An aspartate in a loop between helices marked the site on the target, a putative XRE family transcriptional regulator from Termititenax aidoneus. The binder was a nanobody, numbered here sequentially along its chain. All structures and outcomes below were computed, and none was tested at the bench.

Target sequence: MSRSERVKEEFGLKYDAKDIGAYIHKLRIAQKMSQYQLARCSGIGESVLMHTEKGSREPRLNTLLKIIDGLDMLPAEFWAEFN

Starting nanobody: QVQLQESGGGLVQPGGSLRLSCAASGSISSISTMGWYRQAPGKQREPVAISGARRRINYAEPVKGRFTISRDNAQNKVYLQMNSLKPEDTAVYYCWLLQLLTIRESWGQGTQVTVSS

Modelled complex:
Amino acid sequence: MSRSERVKEEFGLKYDAKDIGAYIHKLRIAQKMSQYQLARCSGIGESVLMHTEKGSREPRLNTLLKIIDGLDMLPAEFWAEFN
Amino acid sequence: QVQLQESGGGLVQPGGSLRLSCAASGSISSISTMGWYRQAPGKQREPVAISGARRRINYAEPVKGRFTISRDNAQNKVYLQMNSLKPEDTAVYYCWLLQLLTIRESWGQGTQVTVSS
């Protein structure tokens, strides 16, 4: 059982790192950006973005905020789907 | 539904300038990415310049330093200032808009830019 699955079960969470990563991927593709381009716009490593999109690692809050900024979005806009 | 209307294309000599305009109408979210693509005869449509809703601006390498994208969000317009035009810039230029919250894109019908002596 992954750490993300344990957190979902233990705390009754509706969403996890895989859901967030998939949404980042969807937004990046819609904006026609490569992982390299989004990583550069976000000021993070391309490997960090790759793992975040796959949901294989829980990003730090700062990393997630940087990715949202790289997508040229406000945090409130990004989270609108997760209600 | 969003409709895009390009204007400003035409015939120009090498070294000349053109300014393309694109007006967006319809129900437009304040959270949109806009930009310009182009398609030369026999080639795939390619991005030229992209402007995010807030500050993201990206240019294709061949146009850096020669083309400038700008937006007028109050009028829902995006512009492309094209300076130092070259024959290889000849293409149909398309306006593009992505509504981020619905992940819905819209395309204009295109405007021809021809750079020829």

That aspartate, target D72, made backbone hydrogen bonds with the nanobody's CDR2 residues A53 to R56, amid the acidic target residues D69 and E77. CDR3 lay across a second target patch that included K26, L27, A30, Q31 and K32. Each variant was compared with the current lead, initially the starting design.

## Variant 1: R54H

R54H, in CDR2, was predicted to boost binding and became the current lead. Arginine had formed a salt bridge with target E77 and packed on L74. Histidine kept the backbone hydrogen bond to D72, hydrogen-bonded to E77 and packed along D72, M73, L74 and E77. Binder R56 also gained a hydrogen bond to the target's G70 backbone. The compact ring's broader fit probably outweighed the lost salt bridge.

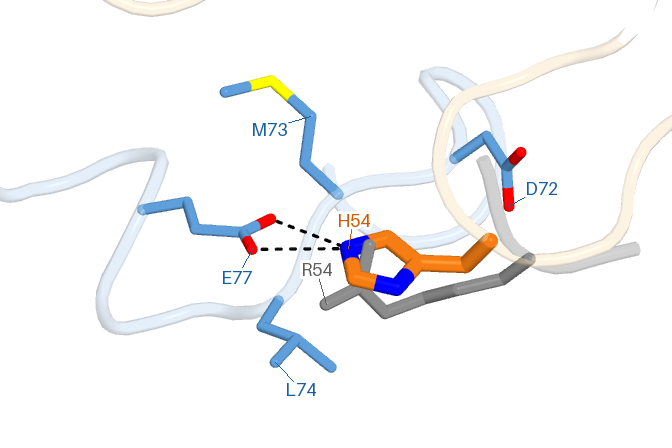
R54H beside target D72, M73, L74 and E77, with the old side chain gray, the new one orange and target residues blue. Dashes in these pictures mark polar contacts in a single prediction; a bond that most other predictions lack is treated as absent in the text.

## Variant 2: R55G

R55G scored below the current lead. This CDR2 arginine had supplied a salt bridge to target D69 and a backbone hydrogen bond to D72, whereas glycine only grazed D72. Neighboring binder R56 lost its backbone bond to D72 too, suggesting that glycine both removed a useful charge and loosened the loop.

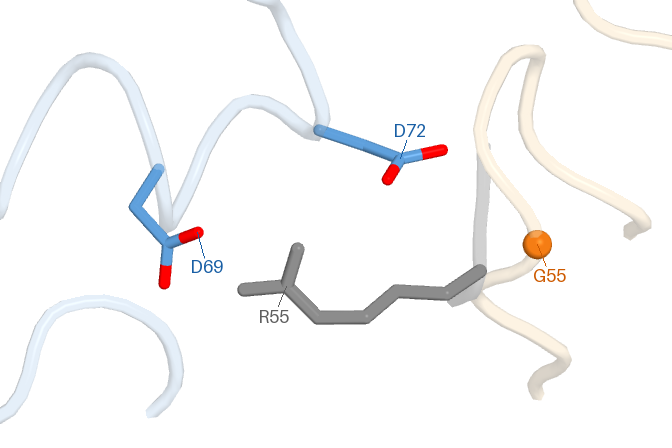
R55G with target D69 and D72.

## Variant 3: L100M

L100M, in CDR3, was predicted to be harmless, scoring about level with the current lead, and was not kept. Leucine had packed on target Q31, and the more flexible methionine reached M73 as well. The added contact brought no evident benefit.

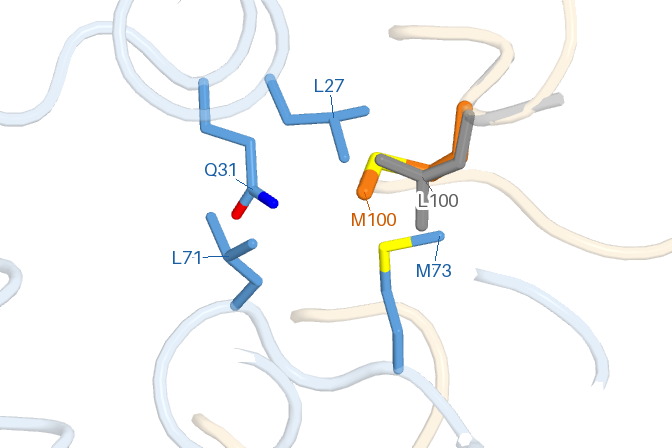
L100M with target L27, Q31, L71 and M73.

## Variant 4: L100F/L101F

The CDR3 pair L100F/L101F was predicted to diminish binding. Position 100 moved from target Q31 to M73 and E77, and position 101 from E77 to A80 and E81, while binder I31 lost its packing on E77. The larger rings seemed to shift the loop's footprint, though neither swap could be blamed individually.

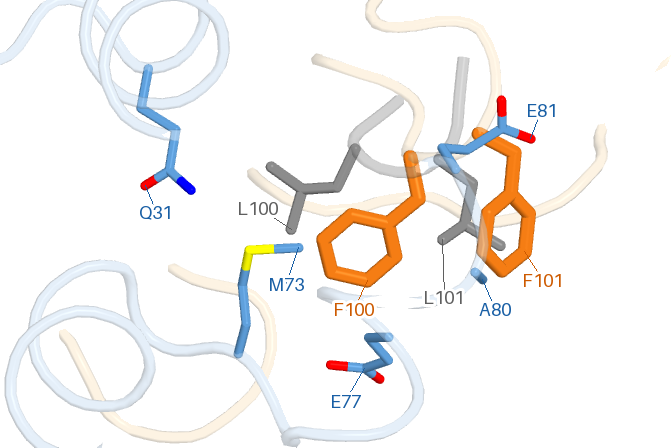
L100F/L101F with target Q31, M73, E77, A80 and E81.

## Variant 5: L98K/L101I

With L98K/L101I, the nanobody was far less likely to bind, by the model. These CDR3 leucines had packed on target A30 and Q31 (L98) and on E77 (L101), but the variant could not be placed reliably. A charge at 98, close to target K32, or a branch near the backbone at 101 might have spoiled that packing.

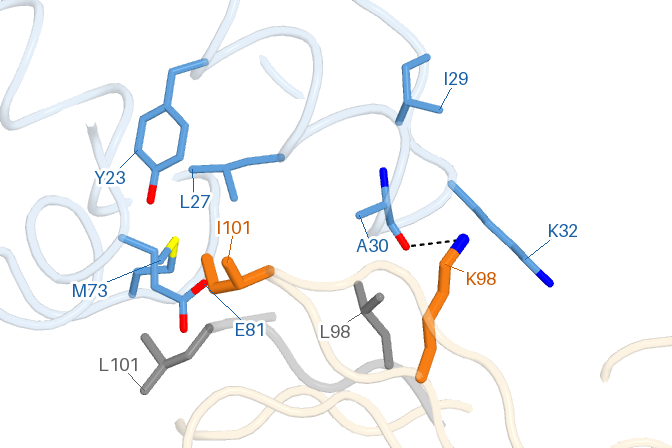
L98K/L101I with target residues including L27, A30, K32 and E81.

## Variant 6: R55K/Q99N

R55K/Q99N scored above the current lead and replaced it. Lysine preserved the salt bridge to target D69 and the backbone bond to D72, while CDR3 position 99 had no lasting target contact before or after. Binder L100 gained packing on M73, and L101 lost its contact with E77. These changes did not clearly explain the gain or show which swap produced it.

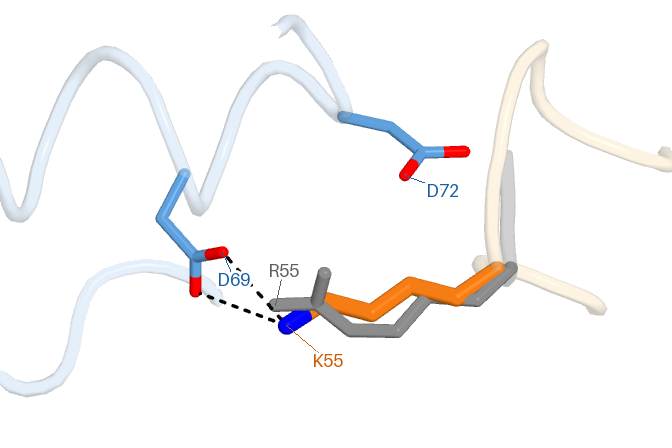
R55K with target D69 and D72.

## Variant 7: I31T/H54R

I31T/H54R was predicted to destabilize the complex severely. In CDR1, threonine packed on target E77 as isoleucine had. Arginine at 54 restored the E77 salt bridge and added a hydrogen bond to the D72 backbone, but of histidine's packing it kept only L74. Binder R56 gained a bond to the Q31 backbone. The result agreed with the earlier preference for histidine, although I31T could have contributed.

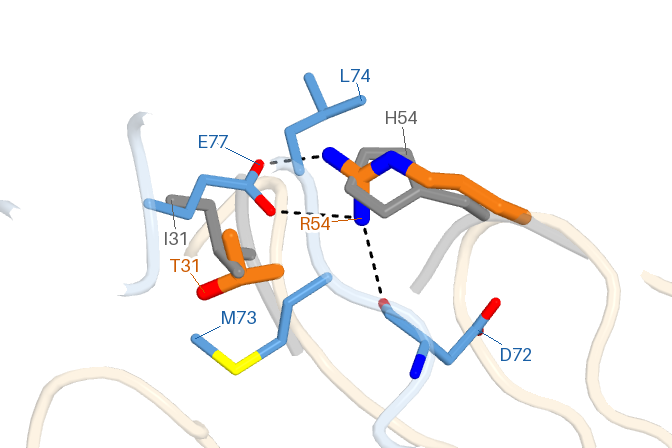
I31T/H54R with target D72, M73, L74 and E77.

## Variant 8: K55E/L98I

K55E/L98I scored far below the current lead, and its docking was uncertain. Glutamate put a negative charge where lysine had paired with target D69, making repulsion plausible. Isoleucine also reshaped the side chain that had packed on A30 and Q31, so the loss could not be assigned to charge alone.

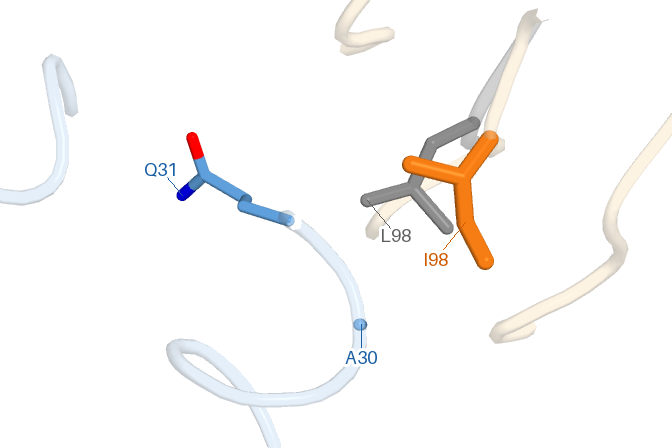
L98I with target A30 and Q31.

## Variant 9: R56K/L98F

R56K/L98F was predicted to be very harmful, leaving no dependable model of the complex. Binder R56 had hydrogen-bonded to target Q31, packed on M33 and D72, and made a backbone bond to D72. Lysine kept the charge but lacked arginine's flat, multiply bonding tip, while phenylalanine added bulk where L98 had met A30 and Q31. Either swap might have been responsible.

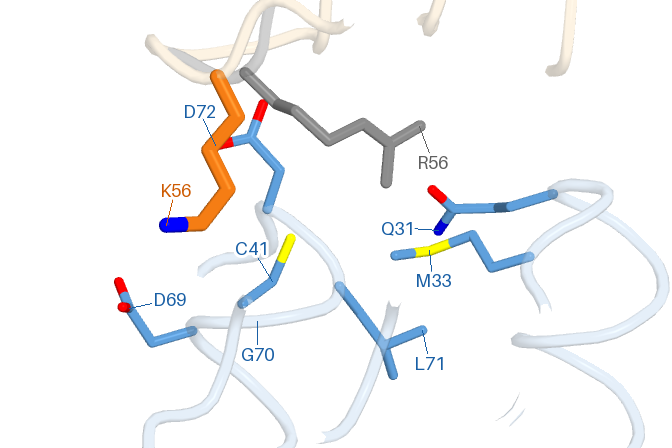
R56K with target residues including Q31, M33, G70 and D72.

## Variant 10: H54D/E105W

The model rated H54D/E105W much less likely to bind and settled on no clear orientation for it. Aspartate replaced the histidine ring with a negative charge near target D72 and E77. Tryptophan removed the CDR3 carboxylate that had formed a salt bridge with target K32. Both swaps plausibly worsened the charge match, but their effects were not separated.

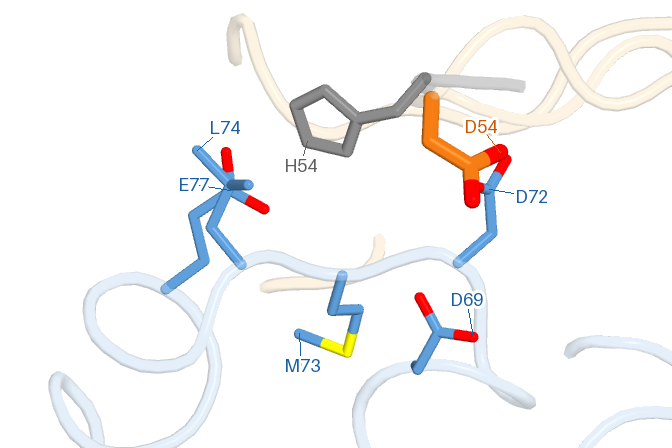
H54D, with the variant laid onto the earlier design's pose, beside target D69, D72, M73, L74 and E77.

## Variant 11: L100M/I103G

L100M/I103G was predicted to stabilize the complex and became the current lead. Methionine packed on target Q31 and D72, where leucine had met Q31 and M73. Glycine gave up isoleucine's packing on K26 and L27 and made a backbone hydrogen bond to K32. Binder L98 exchanged A30 for K32, L101 gained E81, and binder Y37 and W96 lost their packing on K32.

Removing the side chain at 103 may have let CDR3 settle differently. L100M alone had been neutral, which pointed toward I103G, but that test used an earlier lead and the swaps could have acted together.

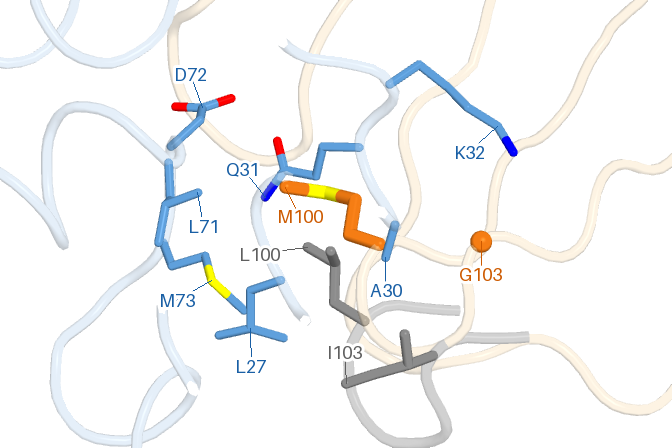
L100M/I103G with target residues including L27, Q31, K32, D72 and M73.

## Variant 12: L98F

L98F was predicted to diminish binding sharply. Leucine had packed on target Q31 and K32, and with phenylalanine no convincing arrangement emerged. This single swap suggested that an aromatic ring fitted poorly here. It also meant that L98F might have accounted for the R56K/L98F result, leaving the effect of R56K unresolved.

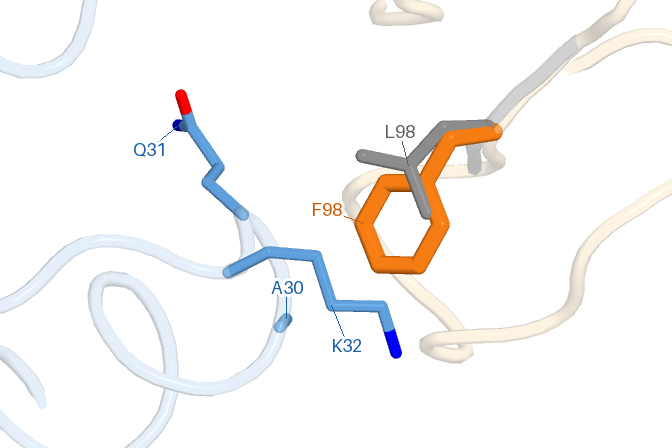
L98F, with the variant laid onto the earlier design's pose, beside target A30, Q31 and K32.

## Variant 13: N99P

N99P scored far below the current lead. Asparagine had only brushed target A30, whereas proline made a backbone hydrogen bond to Q31. Binder T33 and the M100 backbone also bonded to Q31, and M100 moved from D72 to M73. However, binder R56 lost its Q31 hydrogen bond and its packing on M33. Proline's rigid backbone may have reshaped CDR3 at the expense of these CDR2 contacts.

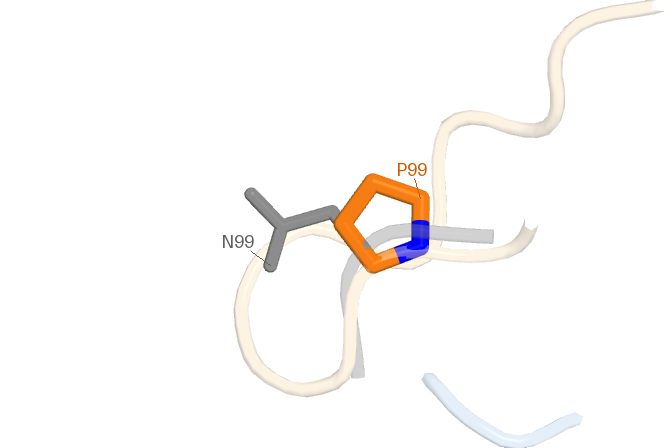
N99P, with no target residue close enough to be drawn.

## Variant 14: G103F

The model predicted G103F to be strongly harmful. Phenylalanine packed on target Y23, K26 and L27, but the backbone bond to K32 disappeared. Several older contacts returned: binder W96 on K32, L98 on A30, and the salt bridge from E105 to K32. Meanwhile, L98 left K32 and M100 left D72. Bulk at 103 apparently pushed CDR3 back toward its earlier, less favored arrangement.

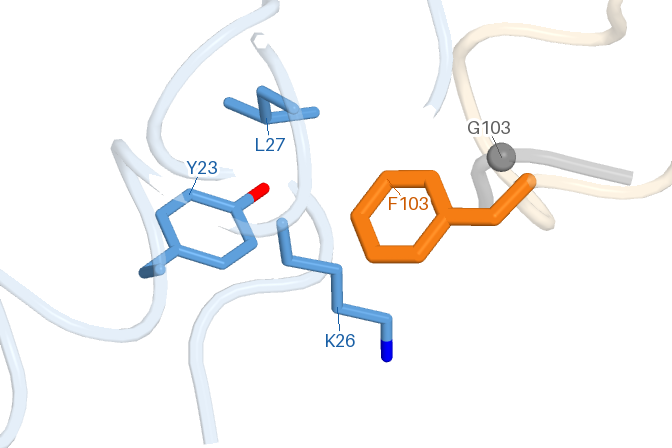
G103F, with the old binder laid onto the new pose, beside target Y23, K26 and L27.

## Variant 15: I31T/T33N

The CDR1 swaps I31T/T33N made the nanobody less likely to bind, by the model. Position 31 still packed on target E77, and position 33 went from no consistent contact to a faint one with Q31. The contacts offered little explanation. Both variants containing I31T had fared worse, but it was never tested alone.

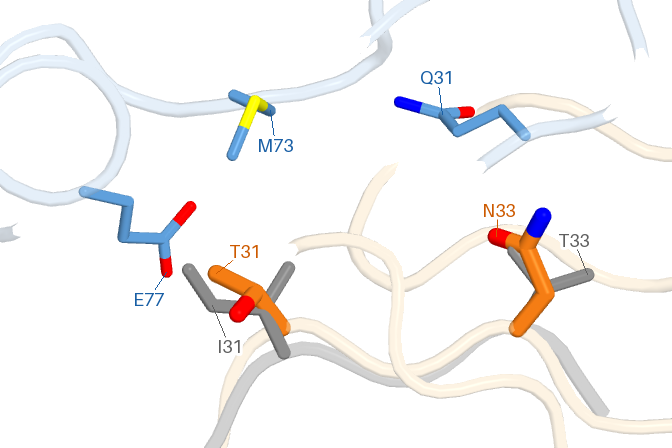
I31T/T33N with target Q31, M73 and E77.

## Variant 16: K55N/L101W

K55N/L101W was predicted to destabilize the complex. Asparagine kept the backbone bond to target D72 but lost the D69 salt bridge. Tryptophan retained leucine's packing on E81, and added packing on E77 and a hydrogen bond to its backbone. Binder L98 and G103 both lost their contacts with K32. The lost charge, a displaced CDR3, or both may have outweighed tryptophan's gains.

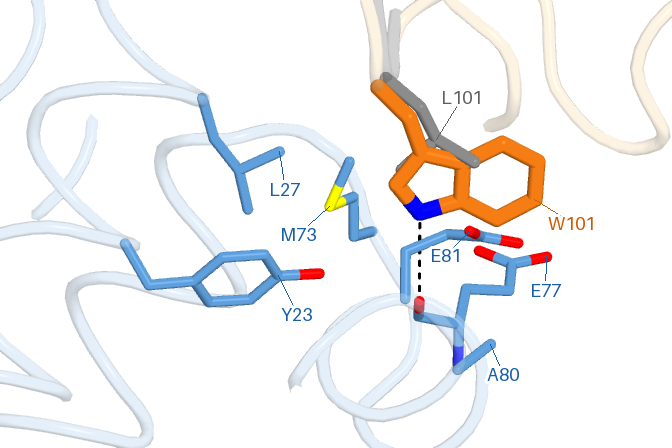
L101W with target residues including M73, E77, A80 and E81.

## The final design

The best design was variant 11, which carried R54H/R55K/Q99N/L100M/I103G. It scored far above the starting nanobody, and its interface was predicted with confidence.

Final nanobody: QVQLQESGGGLVQPGGSLRLSCAASGSISSISTMGWYRQAPGKQREPVAISGAHKRINYAEPVKGRFTISRDNAQNKVYLQMNSLKPEDTAVYYCWLLNMLTGRESWGQGTQVTVSS

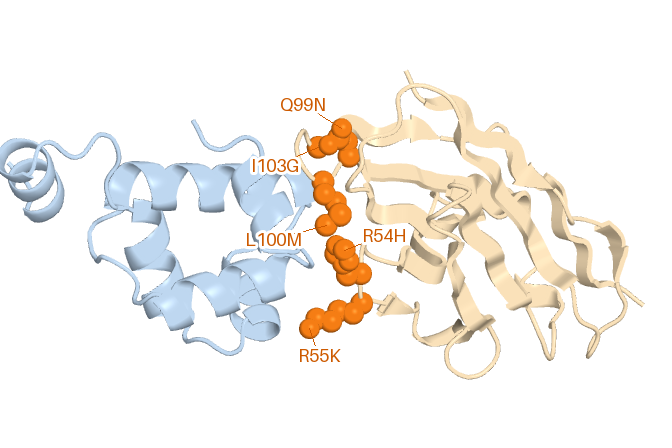
The whole final complex, with the target pale blue, the binder pale orange and the side chains that differ from the start as orange spheres.

The predictions favored a CDR2 whose backbone, from binder positions 53 to 56, hydrogen-bonded with target D72. Histidine suited position 54, packing along D72 to L74 and bonding to E77. Position 55 did best with a positive side chain facing D69. Arginine at 56 linked Q31, M33, G70 and D72, although its necessity was never tested separately.

In CDR3, the predictions favored leucine at 98 against target Q31 and K32, methionine or leucine at 100 against Q31, and glycine at 103 with its backbone bonded to K32. Binder L101 on E81, E105 on K32 and CDR1's I31 on E77 completed the interface, and no variant that replaced them improved on the lead.

The clearest swaps to avoid, by the model, were glycine at 55, proline at 99, and phenylalanine at 98 or 103. Acidic residues at 54 or 55 and aromatics at 100 or 101 also looked unfavorable, though only in paired swaps. Overall, the predictions favored modestly sized side chains that preserved the contacts around target D72 and K32 over bulkier ones that added contacts elsewhere.